The starting design is a 67-residue minibinder that lays two helices against the large ribosomal subunit protein uL5c of Gracilaria tenuistipitata var. liui.

Target sequence: MENTLKTLYNNKICKDLQKKFRYKNIHQIPKLVKITINRGLGEAANNKQVLEKSMNEIAAITGQKPKITKSKKAIAGFKIRENIAIGLVVTLRRDKMYDFLNKLINLALPRIRDFRGISYKTFDGRGNYNLGLKEQIIFPEIKYDNVDKIRGLDITIVTTAKNDEEGLTLLKEFGMPFM

Starting binder: MKKGISFEEFFRKFLRDYYEILLRSLKGVYSKKEREKKAKEILKENYEILRRRAKIVYERYSFLFEE

All structures and binding effects described here are computed, not measured.

On the binder's first helix, Tyr18 lies against target Asn102, Asn106 and Leu107, Arg24 forms a salt bridge with target Asp99, and Ser25 hydrogen-bonds to target Lys103 and nearby backbone. On the second helix, Ile42, Asn46, Ile49 and Leu50 cover target Leu107, Pro110, Arg111, Pro140 and Glu141. Each trial edits the template, meaning the best design so far.

Q: Is the variant with N46M and Y61F predicted to be the better binder?

A: No, it is predicted worse, and the template stays. Binder Met46 rests against target Leu107, Arg111 and Pro140 but lacks the asparagine's hydrogen bond to Arg111. In the binder's tail, Phe61 still meets target Leu8 and Lys12 but loses the tyrosine's bond to the backbone of target Glu173. Either lost bond could account for the drop.

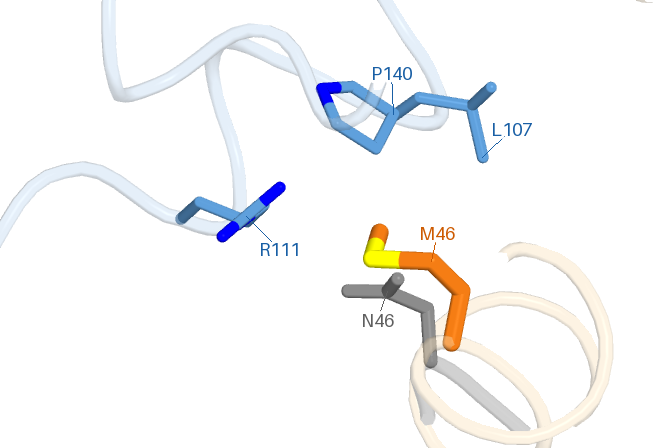
N46M beside target Leu107, Arg111 and Pro140, with the old side chain gray, the new one orange and target residues blue. The close-ups each come from a single predicted structure, whose polar contacts are dashed; a bond that most other predictions lack is treated as absent in the text.

Q: Up, down, or flat: predicted binding after D17E and R53Q?

A: Up, and both edits enter the template. On the first helix, Glu17 keeps the aspartate's hydrogen bond to target Thr4 and adds bonds to that residue's backbone and to target Asn102, plausibly through its longer reach. On the second, Gln53 preserves the arginine's contacts with target Asn106 and Pro110 without the charge. Binder Lys38 also meets target Glu141. Neither edit can be credited alone.

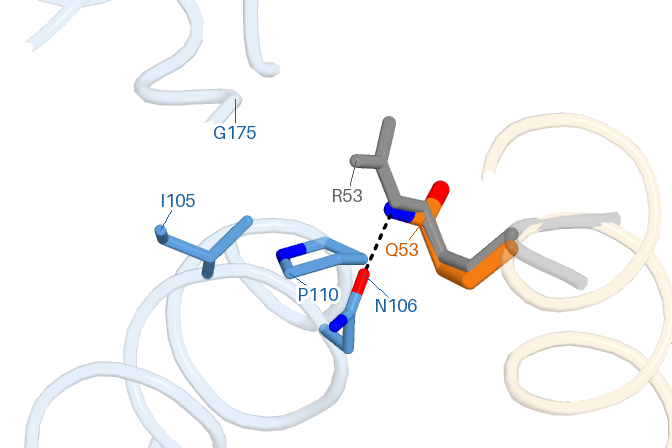
R53Q with target Ile105, Asn106, Pro110 and Gly175.

Q: Can I order Y30K with F63Q without expecting to lose binding?

A: Yes, binding is predicted to hold steady, though the template is unchanged. Binder loop position 30 makes no lasting contact as either residue. In the tail, Gln63 gives up the phenylalanine's contact with target Lys12, which suggests that this contact contributes little.

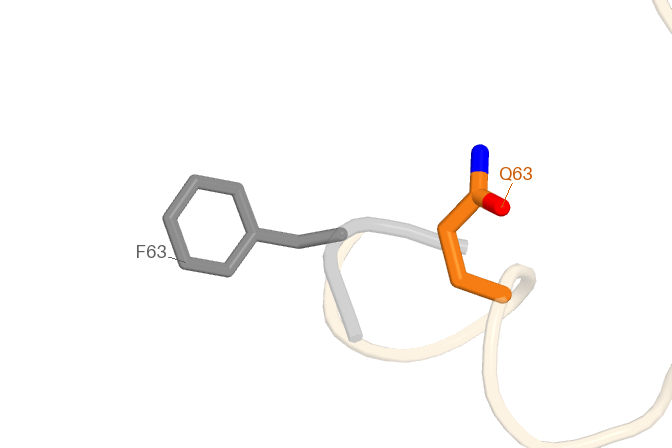
F63Q, with the old binder laid onto the new pose and no target residue close enough to draw.

Q: Is the E67L variant predicted to bind better?

A: No, it is predicted comparable and is not kept. The binder's last residue has no stable hold on the target, whether charged or hydrophobic. A salt bridge appears between binder Glu45 and target Lys143 without evident benefit.

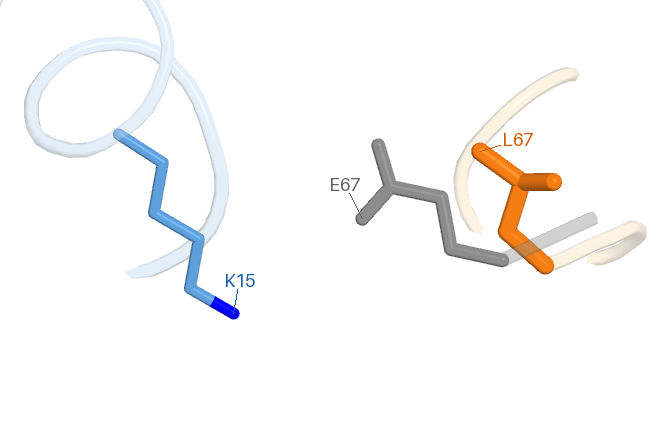
E67L with target Lys15.

Q: Does S25L send predicted binding up, send it down, or leave it flat?

A: Down, so serine stays. In the template, this small first-helix residue hydrogen-bonds to target Lys103, Glu141 and the Ala60 backbone. Leucine has no hydroxyl and simply leans on target Asp99 and Lys103. Binder Glu17, Tyr18 and Leu22 lose contacts too, suggesting that the extra bulk disturbs how the helix sits.

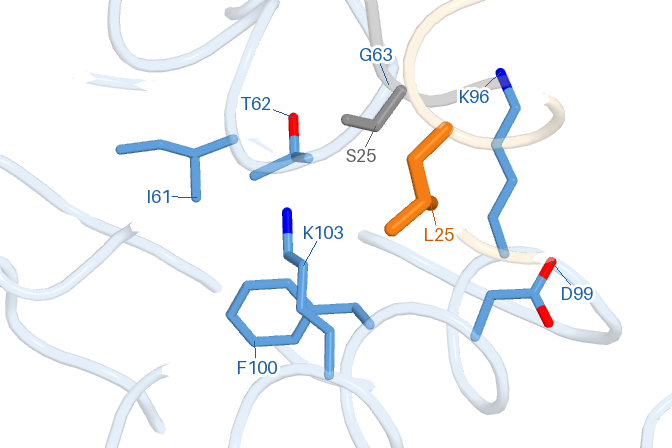
S25L among target Ile61, Thr62, Gly63, Lys96, Asp99, Phe100 and Lys103.

Q: Can I order E17T without a predicted loss of binding?

A: Yes, binding is expected to stay level, and the template keeps Glu17. The shorter threonine only grazes target Thr4 and Asn102, where glutamate makes hydrogen bonds. Those bonds therefore seem dispensable, which cautions against using them to explain the gain from D17E and R53Q.

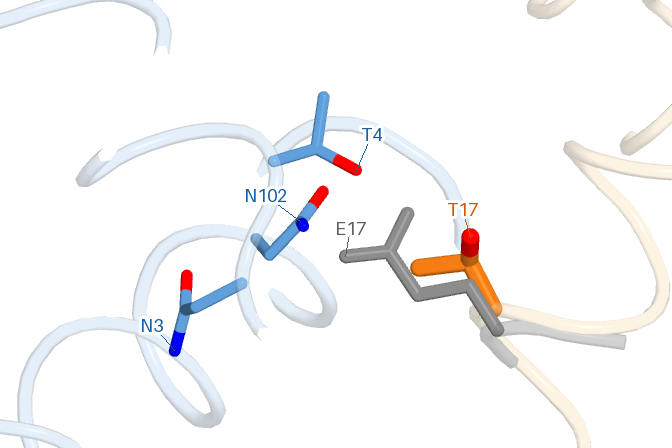
E17T with target Asn3, Thr4 and Asn102.

Q: Do S25T and N46L together make a better predicted binder?

A: No, the pair is predicted worse and is dropped. Binder Thr25 keeps the bond to target Lys103 and touches Thr62 and Gly63, but loses the bonds to Ala60 and Glu141. Binder Leu46 lies against target Arg111 and Pro140 with no hydrogen bond, much as methionine does. Both sites may need precisely placed polar groups, though this trial cannot separate them.

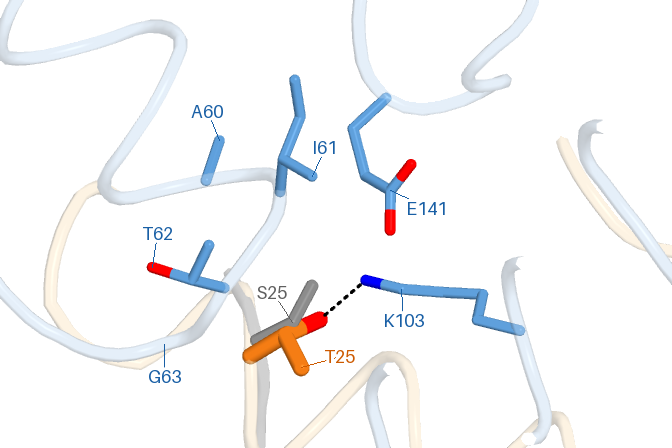
S25T among target Ala60, Ile61, Thr62, Gly63, Lys103 and Glu141.

Q: Up, down, or flat: computed binding after Y18I?

A: Up, and Ile18 joins the template. The tyrosine hydrogen-bonds to target Asn102 and Asn106, whereas isoleucine only brushes those residues and Leu107. Binder Ile21 gains contact with target Lys103, but it also does so in trials with flat outcomes. The contacts do not explain this gain. Perhaps a smaller side chain lets the first helix settle more comfortably.

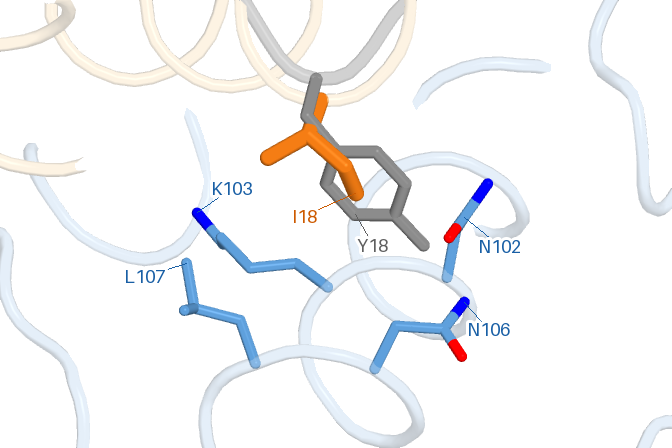
Y18I with target Asn102, Lys103, Asn106 and Leu107.

Q: Can I order L22W with Q53N and expect binding to hold?

A: No, predicted binding drops sharply, and neither edit is kept. Binder Leu22 touches target Glu141, while tryptophan also hydrogen-bonds to it and reaches target Leu107 and Pro140. However, binder Ser25 loses its bonds to target Ala60 and Glu141. The shorter binder Asn53 bonds to the backbone of target Asn106 and no longer reaches Pro110. Crowding by the ring, lost reach, or both may be responsible.

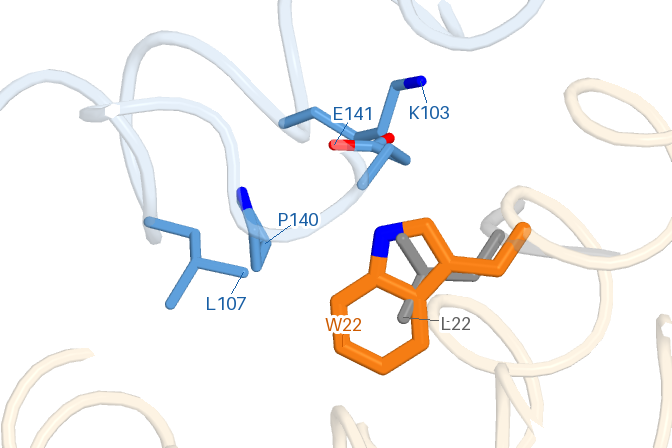
L22W with target Lys103, Leu107, Pro140 and Glu141.

Q: Is the E20N variant predicted to be the better binder here?

A: No, it is predicted comparable, so Glu20 stays. Although it sits on the binder's first helix, position 20 has no consistent target partner before or after the edit, and its charge appears to matter little.

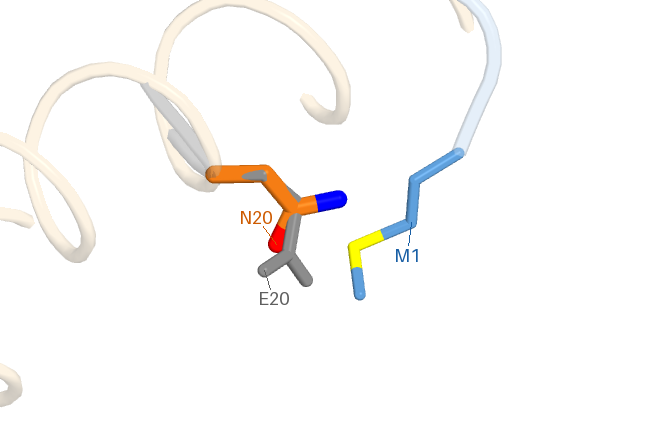
E20N with target Met1.

Q: Up, down, or flat: modelled binding after E48D?

A: Flat, and the template stands. The edit shortens a second-helix side chain while preserving its negative charge. Neither version engages the target, which fits the outcome.

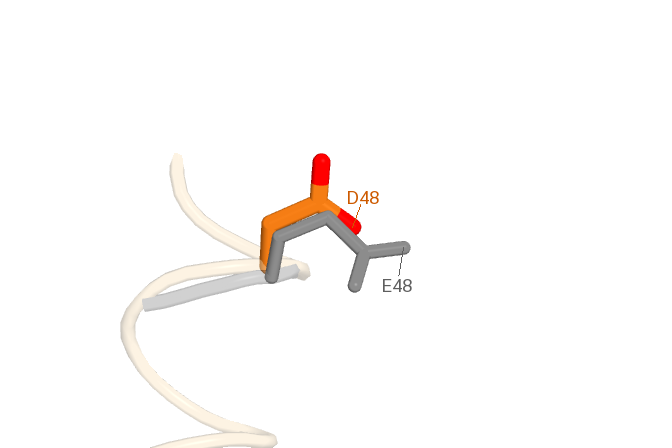
E48D, with no target residue near enough to show.

Q: Can I order I42Y with Q53N without expecting weaker binding?

A: No, binding is predicted to be far worse, and the pair is discarded. In the template, Ile42 sits against target Pro140 and Glu141, and Gln53 against target Asn106 and Pro110. The variant cannot be placed reliably on the target, so its contacts offer no explanation. Q53N features in two large losses, but each time alongside a new aromatic residue, leaving its own effect uncertain.

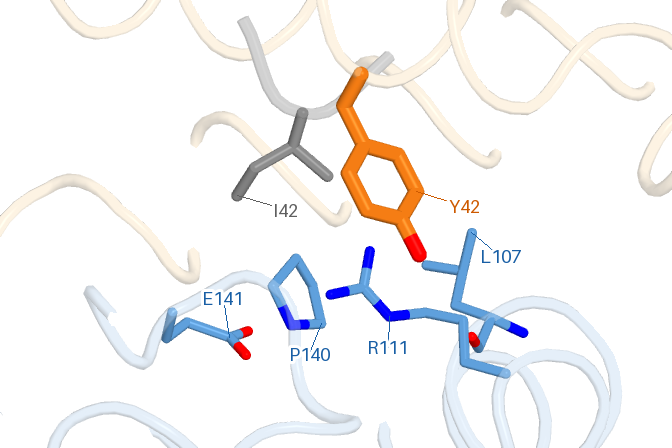
I42Y with target Leu107, Arg111, Pro140 and Glu141.

Q: Is I42W on its own predicted to improve binding?

A: No, it is predicted far worse, and Ile42 stays. Tryptophan retains contact with target Pro140 and Glu141 and even hydrogen-bonds to the Pro140 backbone, while binder Val29 loses touch with target Ala60. These modest changes hardly explain so large a drop. One inference, consistent with the tyrosine variant, is that this site suits a compact aliphatic side chain better than a bulky ring.

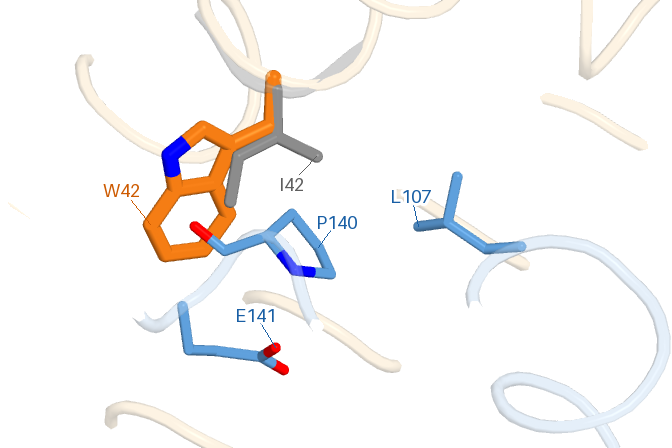
I42W with target Leu107, Pro140 and Glu141.

Q: Up, down, or flat: predicted binding after L26M and V57N?

A: Up, and both edits are carried forward. On the first helix, Met26 touches target Glu141 as leucine does. On the second, Asn57 hydrogen-bonds to target Asn106, which valine scarcely reaches, and the two amides are natural partners. A backbone bond also forms between binder Ser25 and target Gly63, while binder Arg60 replaces Tyr61 in bonding to the target's Glu173 backbone. Either edit could contribute.

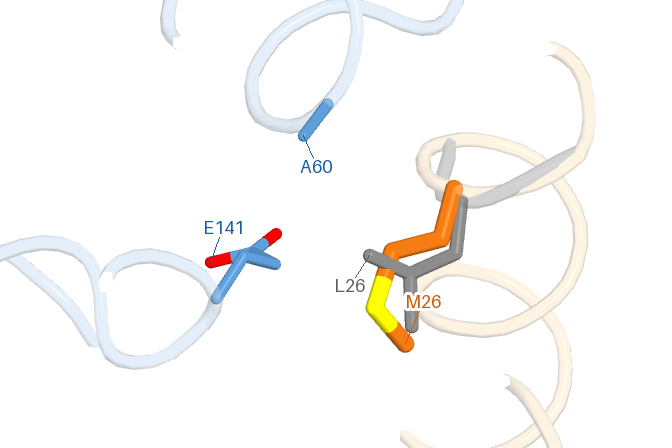
L26M with target Ala60 and Glu141.

Q: Can I order R16E without a predicted cost to binding?

A: Yes, computed binding holds steady, and the template keeps Arg16. This first-helix position has no persistent target contact with either charge, which probably explains why the reversal is tolerated.

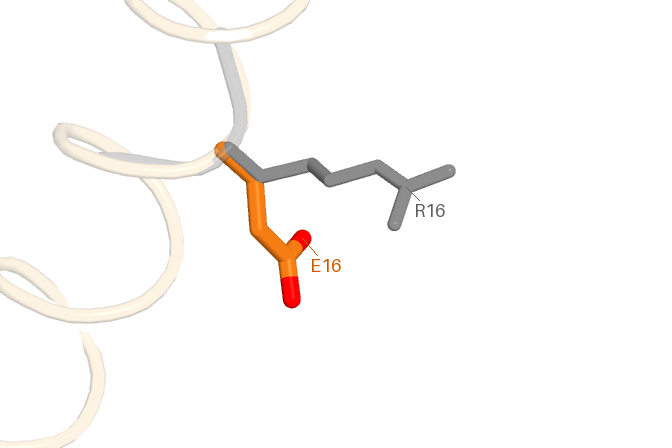
R16E, with no target residue within drawing distance.

Q: Is the variant with F11Y and M26L predicted to bind better?

A: No, it is predicted comparable and is not adopted. First-helix position 11 stays clear of lasting target contact with either ring. Restored binder Leu26 still meets target Glu141, although the backbone bond between binder Ser25 and target Gly63 disappears. Unless F11Y masks a loss, this points toward V57N as the more useful half of the earlier pair.

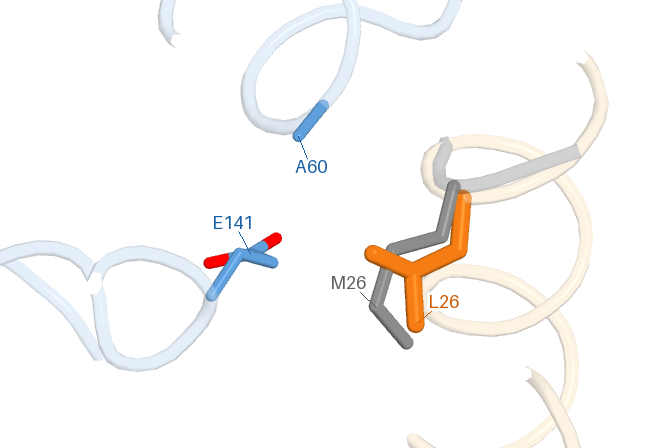
M26L with target Ala60 and Glu141.

The best design overall carries D17E, Y18I, L26M, R53Q and V57N. It is predicted to bind far better than the starting design, and its interface is modelled with confidence.

Final binder: MKKGISFEEFFRKFLREIYEILLRSMKGVYSKKEREKKAKEILKENYEILRRQAKINYERYSFLFEE

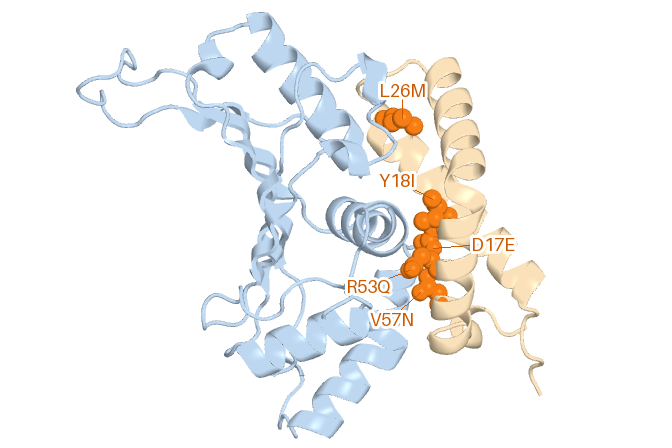
The final complex, with the target pale blue, the binder pale orange and side chains that differ from the start as orange spheres.

For this target, the predictions favor compact hydrophobic side chains interspersed with well-placed polar ones. On the binder's first helix, they favor a small hydroxyl, Ser25, against target Ala60, Lys103 and Glu141, and isoleucine over tyrosine at 18. Leucine or methionine serves at 26. On the second helix, they favor aliphatic Ile42 against target Pro140 and Glu141. Paired edits also support amides along that helix: Asn46 for target Arg111, Gln53 for target Asn106 and Pro110, and Asn57 for target Asn106.

Binder Ile21, Ile49 and Leu50 supply further packing, and binder Arg24, Glu41 and Glu45 complement the charges of target Asp99 and Lys143, though no trial edits these positions. Binder positions 11, 16, 17, 20, 30, 48, 63 and 67 appear more forgiving.

The predictions disfavor leucine at binder position 25 and large rings at 42 and, less certainly, tryptophan at 22, threonine at 25, hydrophobic residues at 46, a shorter amide at 53 and loss of the Tyr61 hydroxyl. They appear to reward a side chain that fits its site over one that merely adds contacts.